Interviewer: This site on an SMI1/KNR4 family protein from Brevibacillus mixes greasy helical surfaces with charged side chains and exposed backbone. A binder must cover the first without stranding the polar groups away from water.

The target is: MYHIMRSLLEGSLMKPDIVPILDALKVRLSKGYTLIQEEYTGDLIDVEFQWNEPASKEEIESFTDKTGWVLPDSYKEFLSIHNGAGLFISETHQIFIHSIEEIMQYHASRDKTYPPSWYHVGTFYGHGEYMYIDSEKVKNGREDYIIIIGVGEVTELPVGFETWLSRLIVSQGNRFWSWDNRIE

The starting minibinder is: SDSEEERFKKHALKFLKNRLARLKSNPDYYSEDEIEQVKENLKFIAEIFLAFFDDGSSDILEEFEALLE

Co-folded model of the target and the binder:
Amino acid sequence: MYHIMRSLLEGSLMKPDIVPILDALKVRLSKGYTLIQEEYTGDLIDVEFQWNEPASKEEIESFTDKTGWVLPDSYKEFLSIHNGAGLFISETHQIFIHSIEEIMQYHASRDKTYPPSWYHVGTFYGHGEYMYIDSEKVKNGREDYIIIIGVGEVTELPVGFETWLSRLIVSQGNRFWSWDNRIE
Amino acid sequence: SDSEEERFKKHALKFLKNRLARLKSNPDYYSEDEIEQVKENLKFIAEIFLAFFDDGSSDILEEFEALLE
């Protein structure tokens, strides 16, 4: 077993949380490695990442107190590191995890046909997709609380936030939730 | 039939293997600096896949080692 893989397995990556994968990604980015391969062509695309400052414990508590929403532990941990982020940003596609302030802004103008327990945590520009967390599922101890809304389609993912984020990183910002629909 | 987790692992492994194969079969497509960045990116993806998603059934480590030699 090579020392790189052993180091990841023996370090903090033995715990199923978001810190190890974020740290691994940031170490790579700090070396200036920002080129990814386009899925079909293999063409290199230069991507950017934007990391917001942490939300304070008080900001997170105020958010949950105002809304009555229940946050998954892994998502709460993410907010305590970054109150929002931009991921895999290119000219044509951008992925945003929204700050608490942005979530509240989206909630104020939300489509009221959606359940009030859904809060808008992410947006996939270029694809026209929005990511929600279902507070009722989280409150009931479920781990399948990620919802993706696209044009004419609602997809409930059987994953929590830490798994979603890990899969997004492995897929290099690709919509891995659509992979089953591809013709092999 | 495969579970959703199993299907994701198959797709992710295929994604990584296709990237490795492309690097091997078309070396003139990329400049030397680009090749170094592609190798580091593939190494990162492989390490994350093995750390978070592998159940011990993958041969991707051997394939990645062969690329690096």

Designer: Every structure and binding effect here is a prediction, not an experimental finding. The binder's first helix lies along target Trp179 and the loop around Glu39, while its second covers target Ile21, Arg28 and Val170. Each step is compared with the parent, the best design so far.

Interviewer: Does changing binder glutamate 4 to tryptophan and phenylalanine 8 to tyrosine bring stronger binding?

Designer: No, predicted binding weakens. In the first helix, Trp4 still touches target Pro158 but cannot keep the salt bridge to target Arg167. Tyr8 retains the ring's packing and adds a hydrogen bond to that arginine's backbone. Either substitution could be responsible.

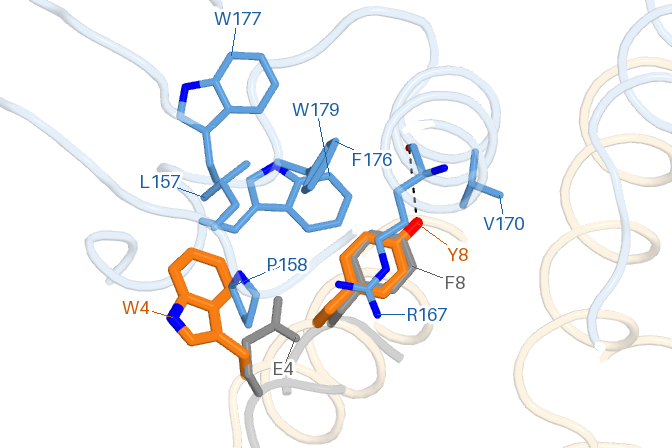
Glutamate 4 to tryptophan and phenylalanine 8 to tyrosine near target Pro158, Arg167 and Trp179, with old side chains gray, new ones orange and target residues blue. Dashes in these pictures mark polar contacts in a single prediction; some don't hold up in repeat predictions, and the text doesn't count them.

Interviewer: With arginine 19 to glutamine and glutamate 40 to aspartate, does the binder hold on more tightly?

Designer: Seemingly yes, by prediction, and this becomes the parent. In the first helix, Gln19 trades a hydrogen bond to the backbone of target Glu39 for bonds with target Gln37. In the second, Asp40 stays against target Tyr33, adding a hydrogen bond to target Tyr2 and salt bridges to target Arg28 and Lys31. Both shorter side chains may place their polar groups better.

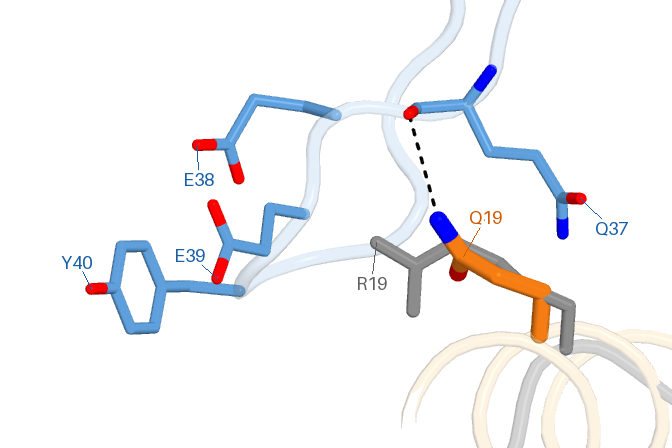
Arginine 19 to glutamine, beside target Gln37 and Glu39.

Interviewer: Explain what isoleucine 45 to serine and glutamate 65 to leucine do.

Designer: They leave modelled binding about unchanged, so the parent stays. Ser45, in the second helix, gives up contact with target Gln172 but hydrogen-bonds to the backbone of target Val170, perhaps an even trade. Position 65, in the third helix, has no lasting target contact either way.

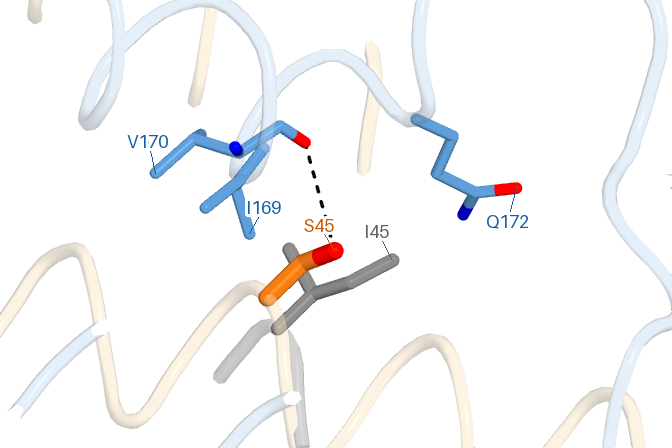
Isoleucine 45 to serine, near target Val170 and Gln172.

Interviewer: I'm curious whether arginine 7 to tyrosine and glutamate 65 to tryptophan leave the target more firmly bound.

Designer: No, less firmly, as predicted here. Arg7 forms a salt bridge with target Asp180, which tyrosine only grazes, and binder His11 loses that aspartate too. With position 65 still off the interface, the missing charge pair is the likelier cause.

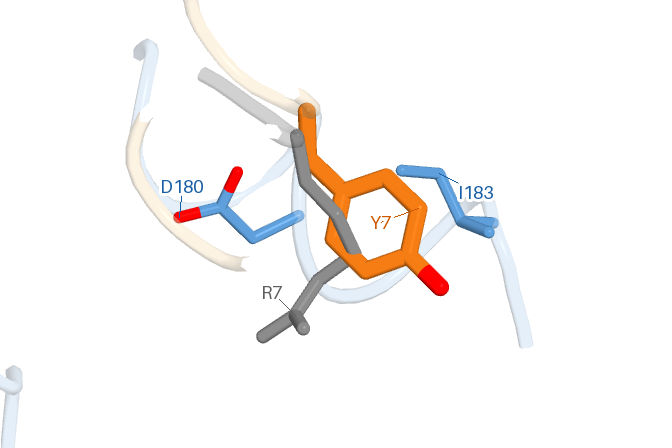
Arginine 7 to tyrosine, near target Asp180 and Ile183.

Interviewer: Do asparagine 41 to glycine and phenylalanine 53 to isoleucine strengthen binding?

Designer: No, computed binding roughly matches the parent's. Ile53 covers target Ser166, Arg167 and Val170 as the ring does. Gly41 forfeits hydrogen bonds to target Arg28 and Gln172, though new ones from binder Gln19 and Arg22 may compensate.

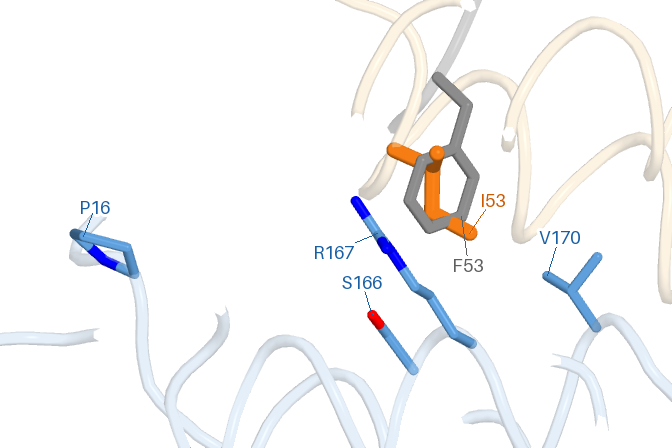
Phenylalanine 53 to isoleucine, beside target Ser166, Arg167 and Val170.

Interviewer: Is the grip tighter with glutamine 19 to arginine and leucine 61 to asparagine?

Designer: Seemingly not; the predicted grip loosens. Arg19 still meets target Gln37, but its own backbone no longer bonds there. That suggests glutamine fits better, although Asn61, away from the target, could instead unsettle the third helix.

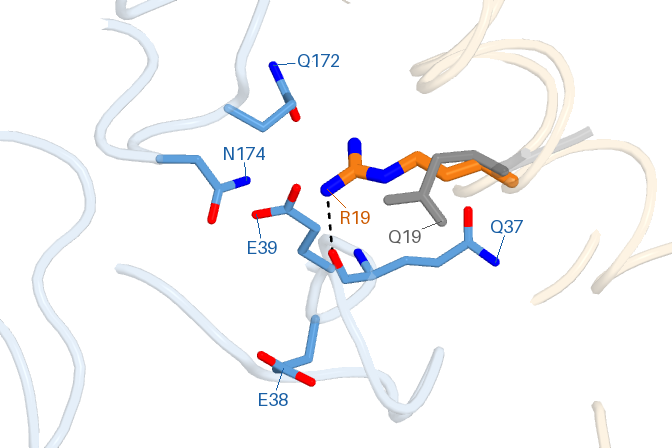
Glutamine 19 to arginine, near target Gln37, Glu39 and Gln172.

Interviewer: Explain the effect of glutamine 37 to glutamate and glutamate 47 to lysine in the binder.

Designer: Expected binding stays much the same. Glu37 keeps glutamine's hydrogen bonds to the target backbone at Thr34 and Leu35. Lys47 lets go of target Tyr2 and His3, suggesting those contacts contribute little.

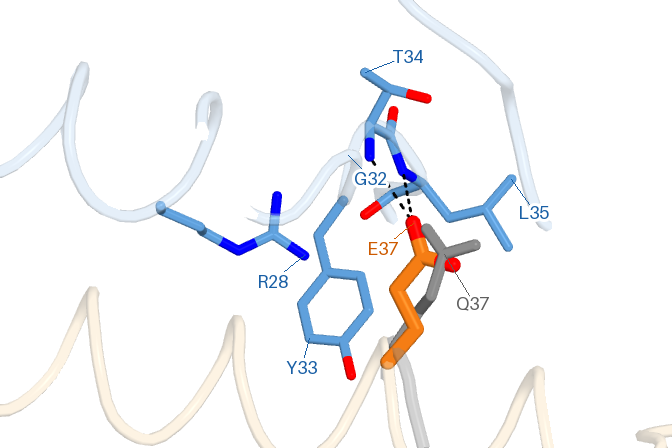
Binder glutamine 37 to glutamate, beside target Tyr33, Thr34 and Leu35.

Interviewer: I wonder whether phenylalanine 8 to asparagine and glutamine 19 to phenylalanine secure the target more firmly.

Designer: No, far less firmly in the prediction, and the binder shifts position. Asn8 hydrogen-bonds to target Arg167 but abandons target Phe176 and Trp179. Phe19 rests on target Gln37 without hydrogen bonding. A polar group in an aromatic patch and a ring at a polar site may both be costly.

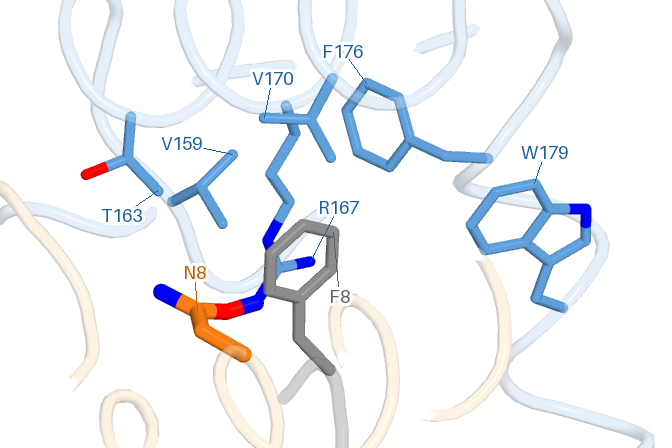
Phenylalanine 8 to asparagine, near target Arg167, Phe176 and Trp179.

Interviewer: Do arginine 22 to leucine and phenylalanine 53 to serine give stronger binding?

Designer: No, predicted binding is about level. Leu22 swaps hydrogen bonds to the target backbone at Glu39 and Tyr40 for packing against neighboring Thr41 and Gly42. Ser53 leaves the interface, so that ring appears dispensable.

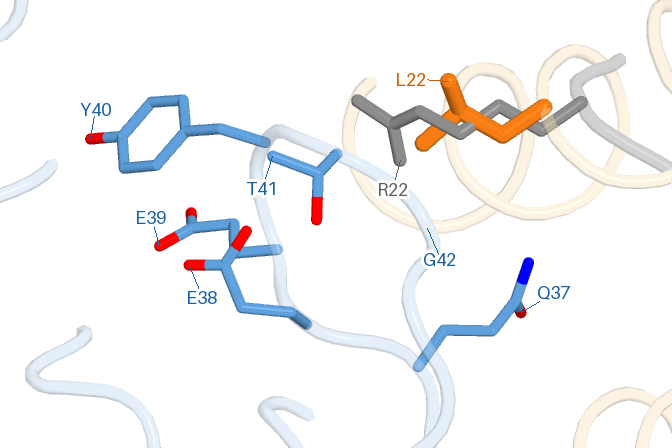
Arginine 22 to leucine, along target Glu39 through Gly42.

Interviewer: Does the variant with isoleucine 45 to valine and glutamate 47 to valine hold more tightly?

Designer: Seemingly not; its modelled hold slackens. Val45 keeps isoleucine's partners, while Val47 exchanges target Tyr2 and His3 for Met5. Both positions tolerate other substitutions, so local contacts explain little, but binder Gln19 also loses its hydrogen bonds to target Gln37, which may matter.

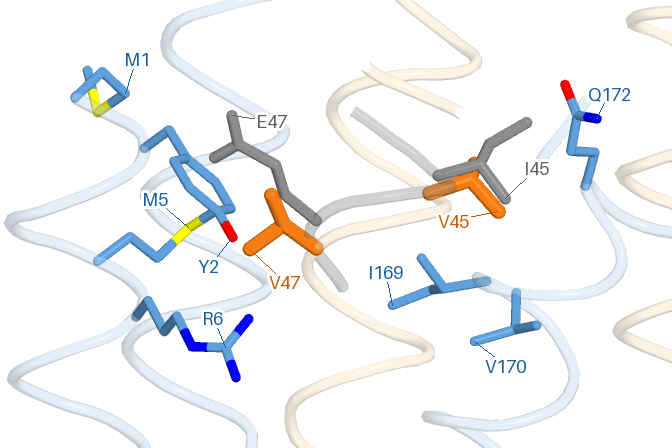
Isoleucine 45 to valine and glutamate 47 to valine, with target Tyr2, Met5, Val170 and Gln172.

Interviewer: Explain what glutamate 4 to aspartate and phenylalanine 52 to leucine do.

Designer: They enhance predicted binding, and both enter the parent. Asp4 preserves the salt bridge to target Arg167. Leu52, late in the second helix, keeps target Pro16 and trades target Leu9 for Ser166, while binder Phe53 disengages. Smaller side chains may seat better, but this step cannot separate their effects.

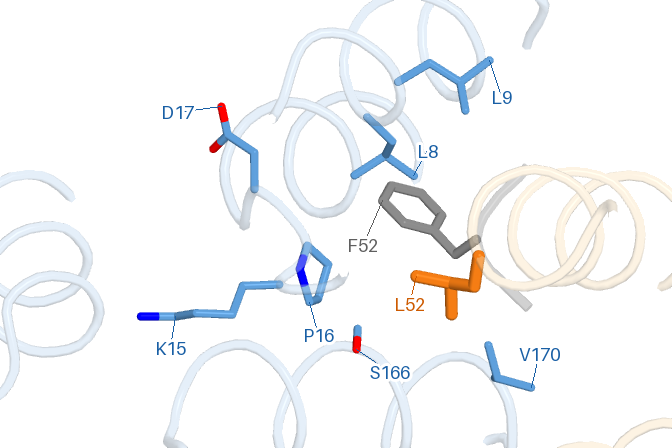
Phenylalanine 52 to leucine, near target Leu9, Pro16 and Ser166.

Interviewer: I'd like your view on whether histidine 11 to asparagine and phenylalanine 49 to glutamate make binding firmer.

Designer: No, it is computed to be less firm, and the binder repositions. Asn11 keeps a hydrogen bond to target Asp180 but loses histidine's bond to the backbone of target Trp179. Glu49 merely brushes target Val170. Phe49 has no stable target contact, so it may instead support the binder's fold.

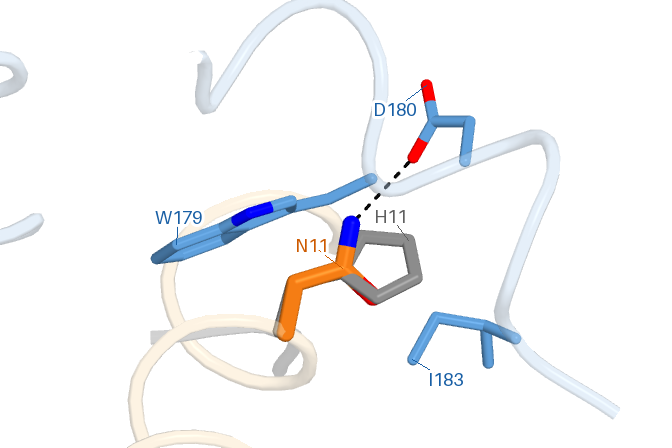
Histidine 11 to asparagine, beside target Trp179 and Asp180.

Interviewer: Do phenylalanine 8 to glutamate and phenylalanine 15 to tyrosine bring stronger binding?

Designer: No, predicted binding weakens sharply. Glu8 pairs with target Arg167 but surrenders packing against target Val170, Phe176 and Trp179. Tyr15 retains target Glu39 while losing Ser171, Gln172 and Trp179. Salt bridges from binder Asp4, Arg7 and Lys14 vanish too. A new charge pair apparently cannot repay all that.

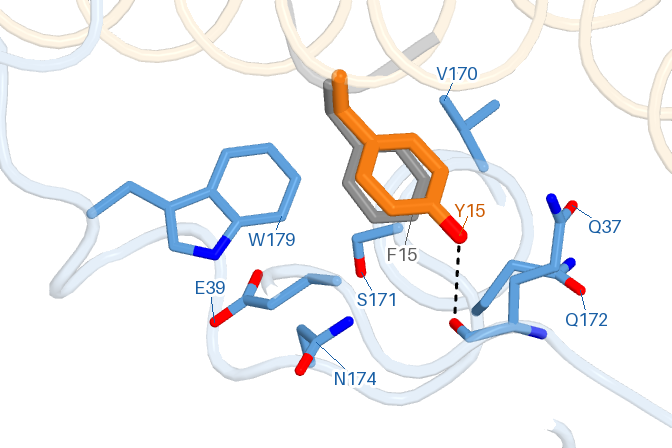
Phenylalanine 15 to tyrosine, near target Glu39, Ser171, Gln172 and Trp179.

Interviewer: Does the binder grip harder with glutamine 37 to glutamate and isoleucine 48 to leucine?

Designer: Seemingly not; its expected grip stays similar. Glu37 reproduces glutamine's contacts. Leu48 stays on target Val170 and moves from target Ile21 to Met5 and Ile169, plausibly an equivalent hydrophobic fit.

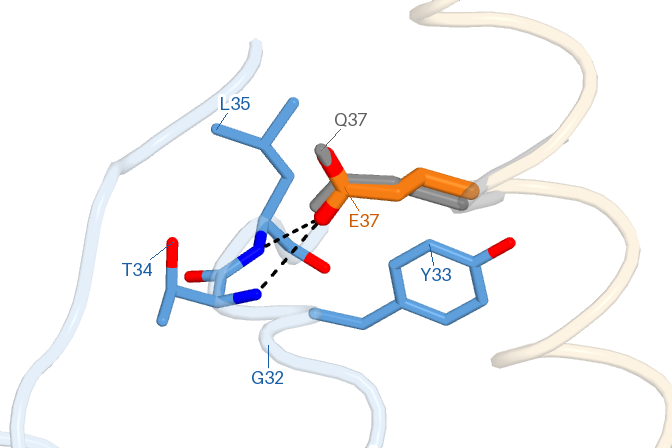
Binder glutamine 37 to glutamate, along target Gly32 through Leu35.

Interviewer: Explain how histidine 11 to glutamine and phenylalanine 15 to leucine affect binding.

Designer: They leave it about unchanged in the model. Gln11 loses histidine's hydrogen bonds, and Leu15 loses target Ser171 and Gln172. Both still touch target Trp179, now joined by binder Ala12, so keeping that ring covered may be what counts.

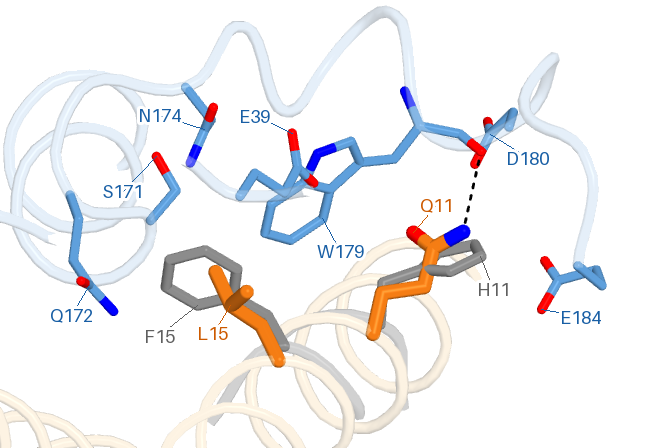
Histidine 11 to glutamine and phenylalanine 15 to leucine, near target Glu39, Trp179 and Asp180.

Interviewer: I'm curious whether arginine 7 to glutamate and aspartate 40 to threonine leave the target more firmly held.

Designer: No, less firmly, by prediction. Glu7 loses target Asp180, whose charge it now shares. Thr40 keeps target Tyr33 but drops the salt bridges to target Arg28 and Lys31. Either loss of complementary charge could explain it.

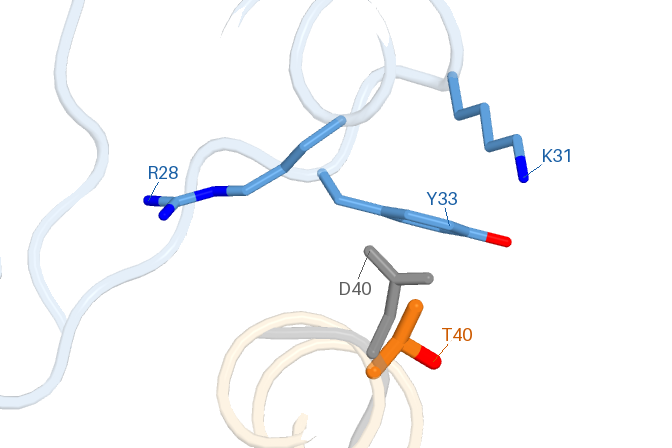
Aspartate 40 to threonine, beside target Arg28, Lys31 and Tyr33.

Interviewer: Which design comes out best overall?

Designer: The one combining glutamate 4 to aspartate, arginine 19 to glutamine, glutamate 40 to aspartate and phenylalanine 52 to leucine. It is predicted to bind better than the start, with a confidently modelled interface.

Its sequence is: SDSDEERFKKHALKFLKNQLARLKSNPDYYSEDEIEQVKDNLKFIAEIFLALFDDGSSDILEEFEALLE

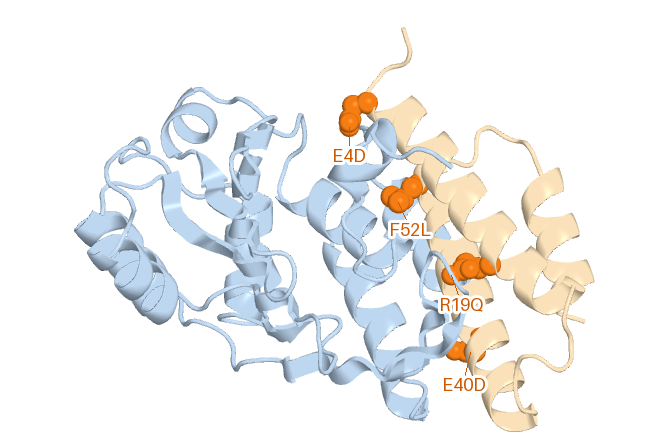
The whole final complex, with the target pale blue, the binder pale orange and side chains that differ from the start as orange spheres.

Interviewer: What does this target want from a binder?

Designer: The substitutions come in pairs, so individual preferences are inferences. The predictions favor phenylalanine at binder position 8 against target Phe176 and Trp179, with phenylalanine or leucine at 15. Around these, they favor aspartate at 4 facing target Arg167, arginine at 7 facing target Asp180, glutamine at 19 bonding to target Gln37, and aspartate at 40 facing target Arg28 and Lys31.

The second helix supplies hydrophobic packing through Phe44, which is never varied, isoleucine or leucine at 48, and leucine at 52. Binder positions 22, 37, 41 and 53 appear more forgiving. The predictions disfavor breaking the salt bridges at 4 and 7, possibly making Phe49 or Leu61 polar, and above all the pairs that replace the ring at 8 with a small polar or charged side chain.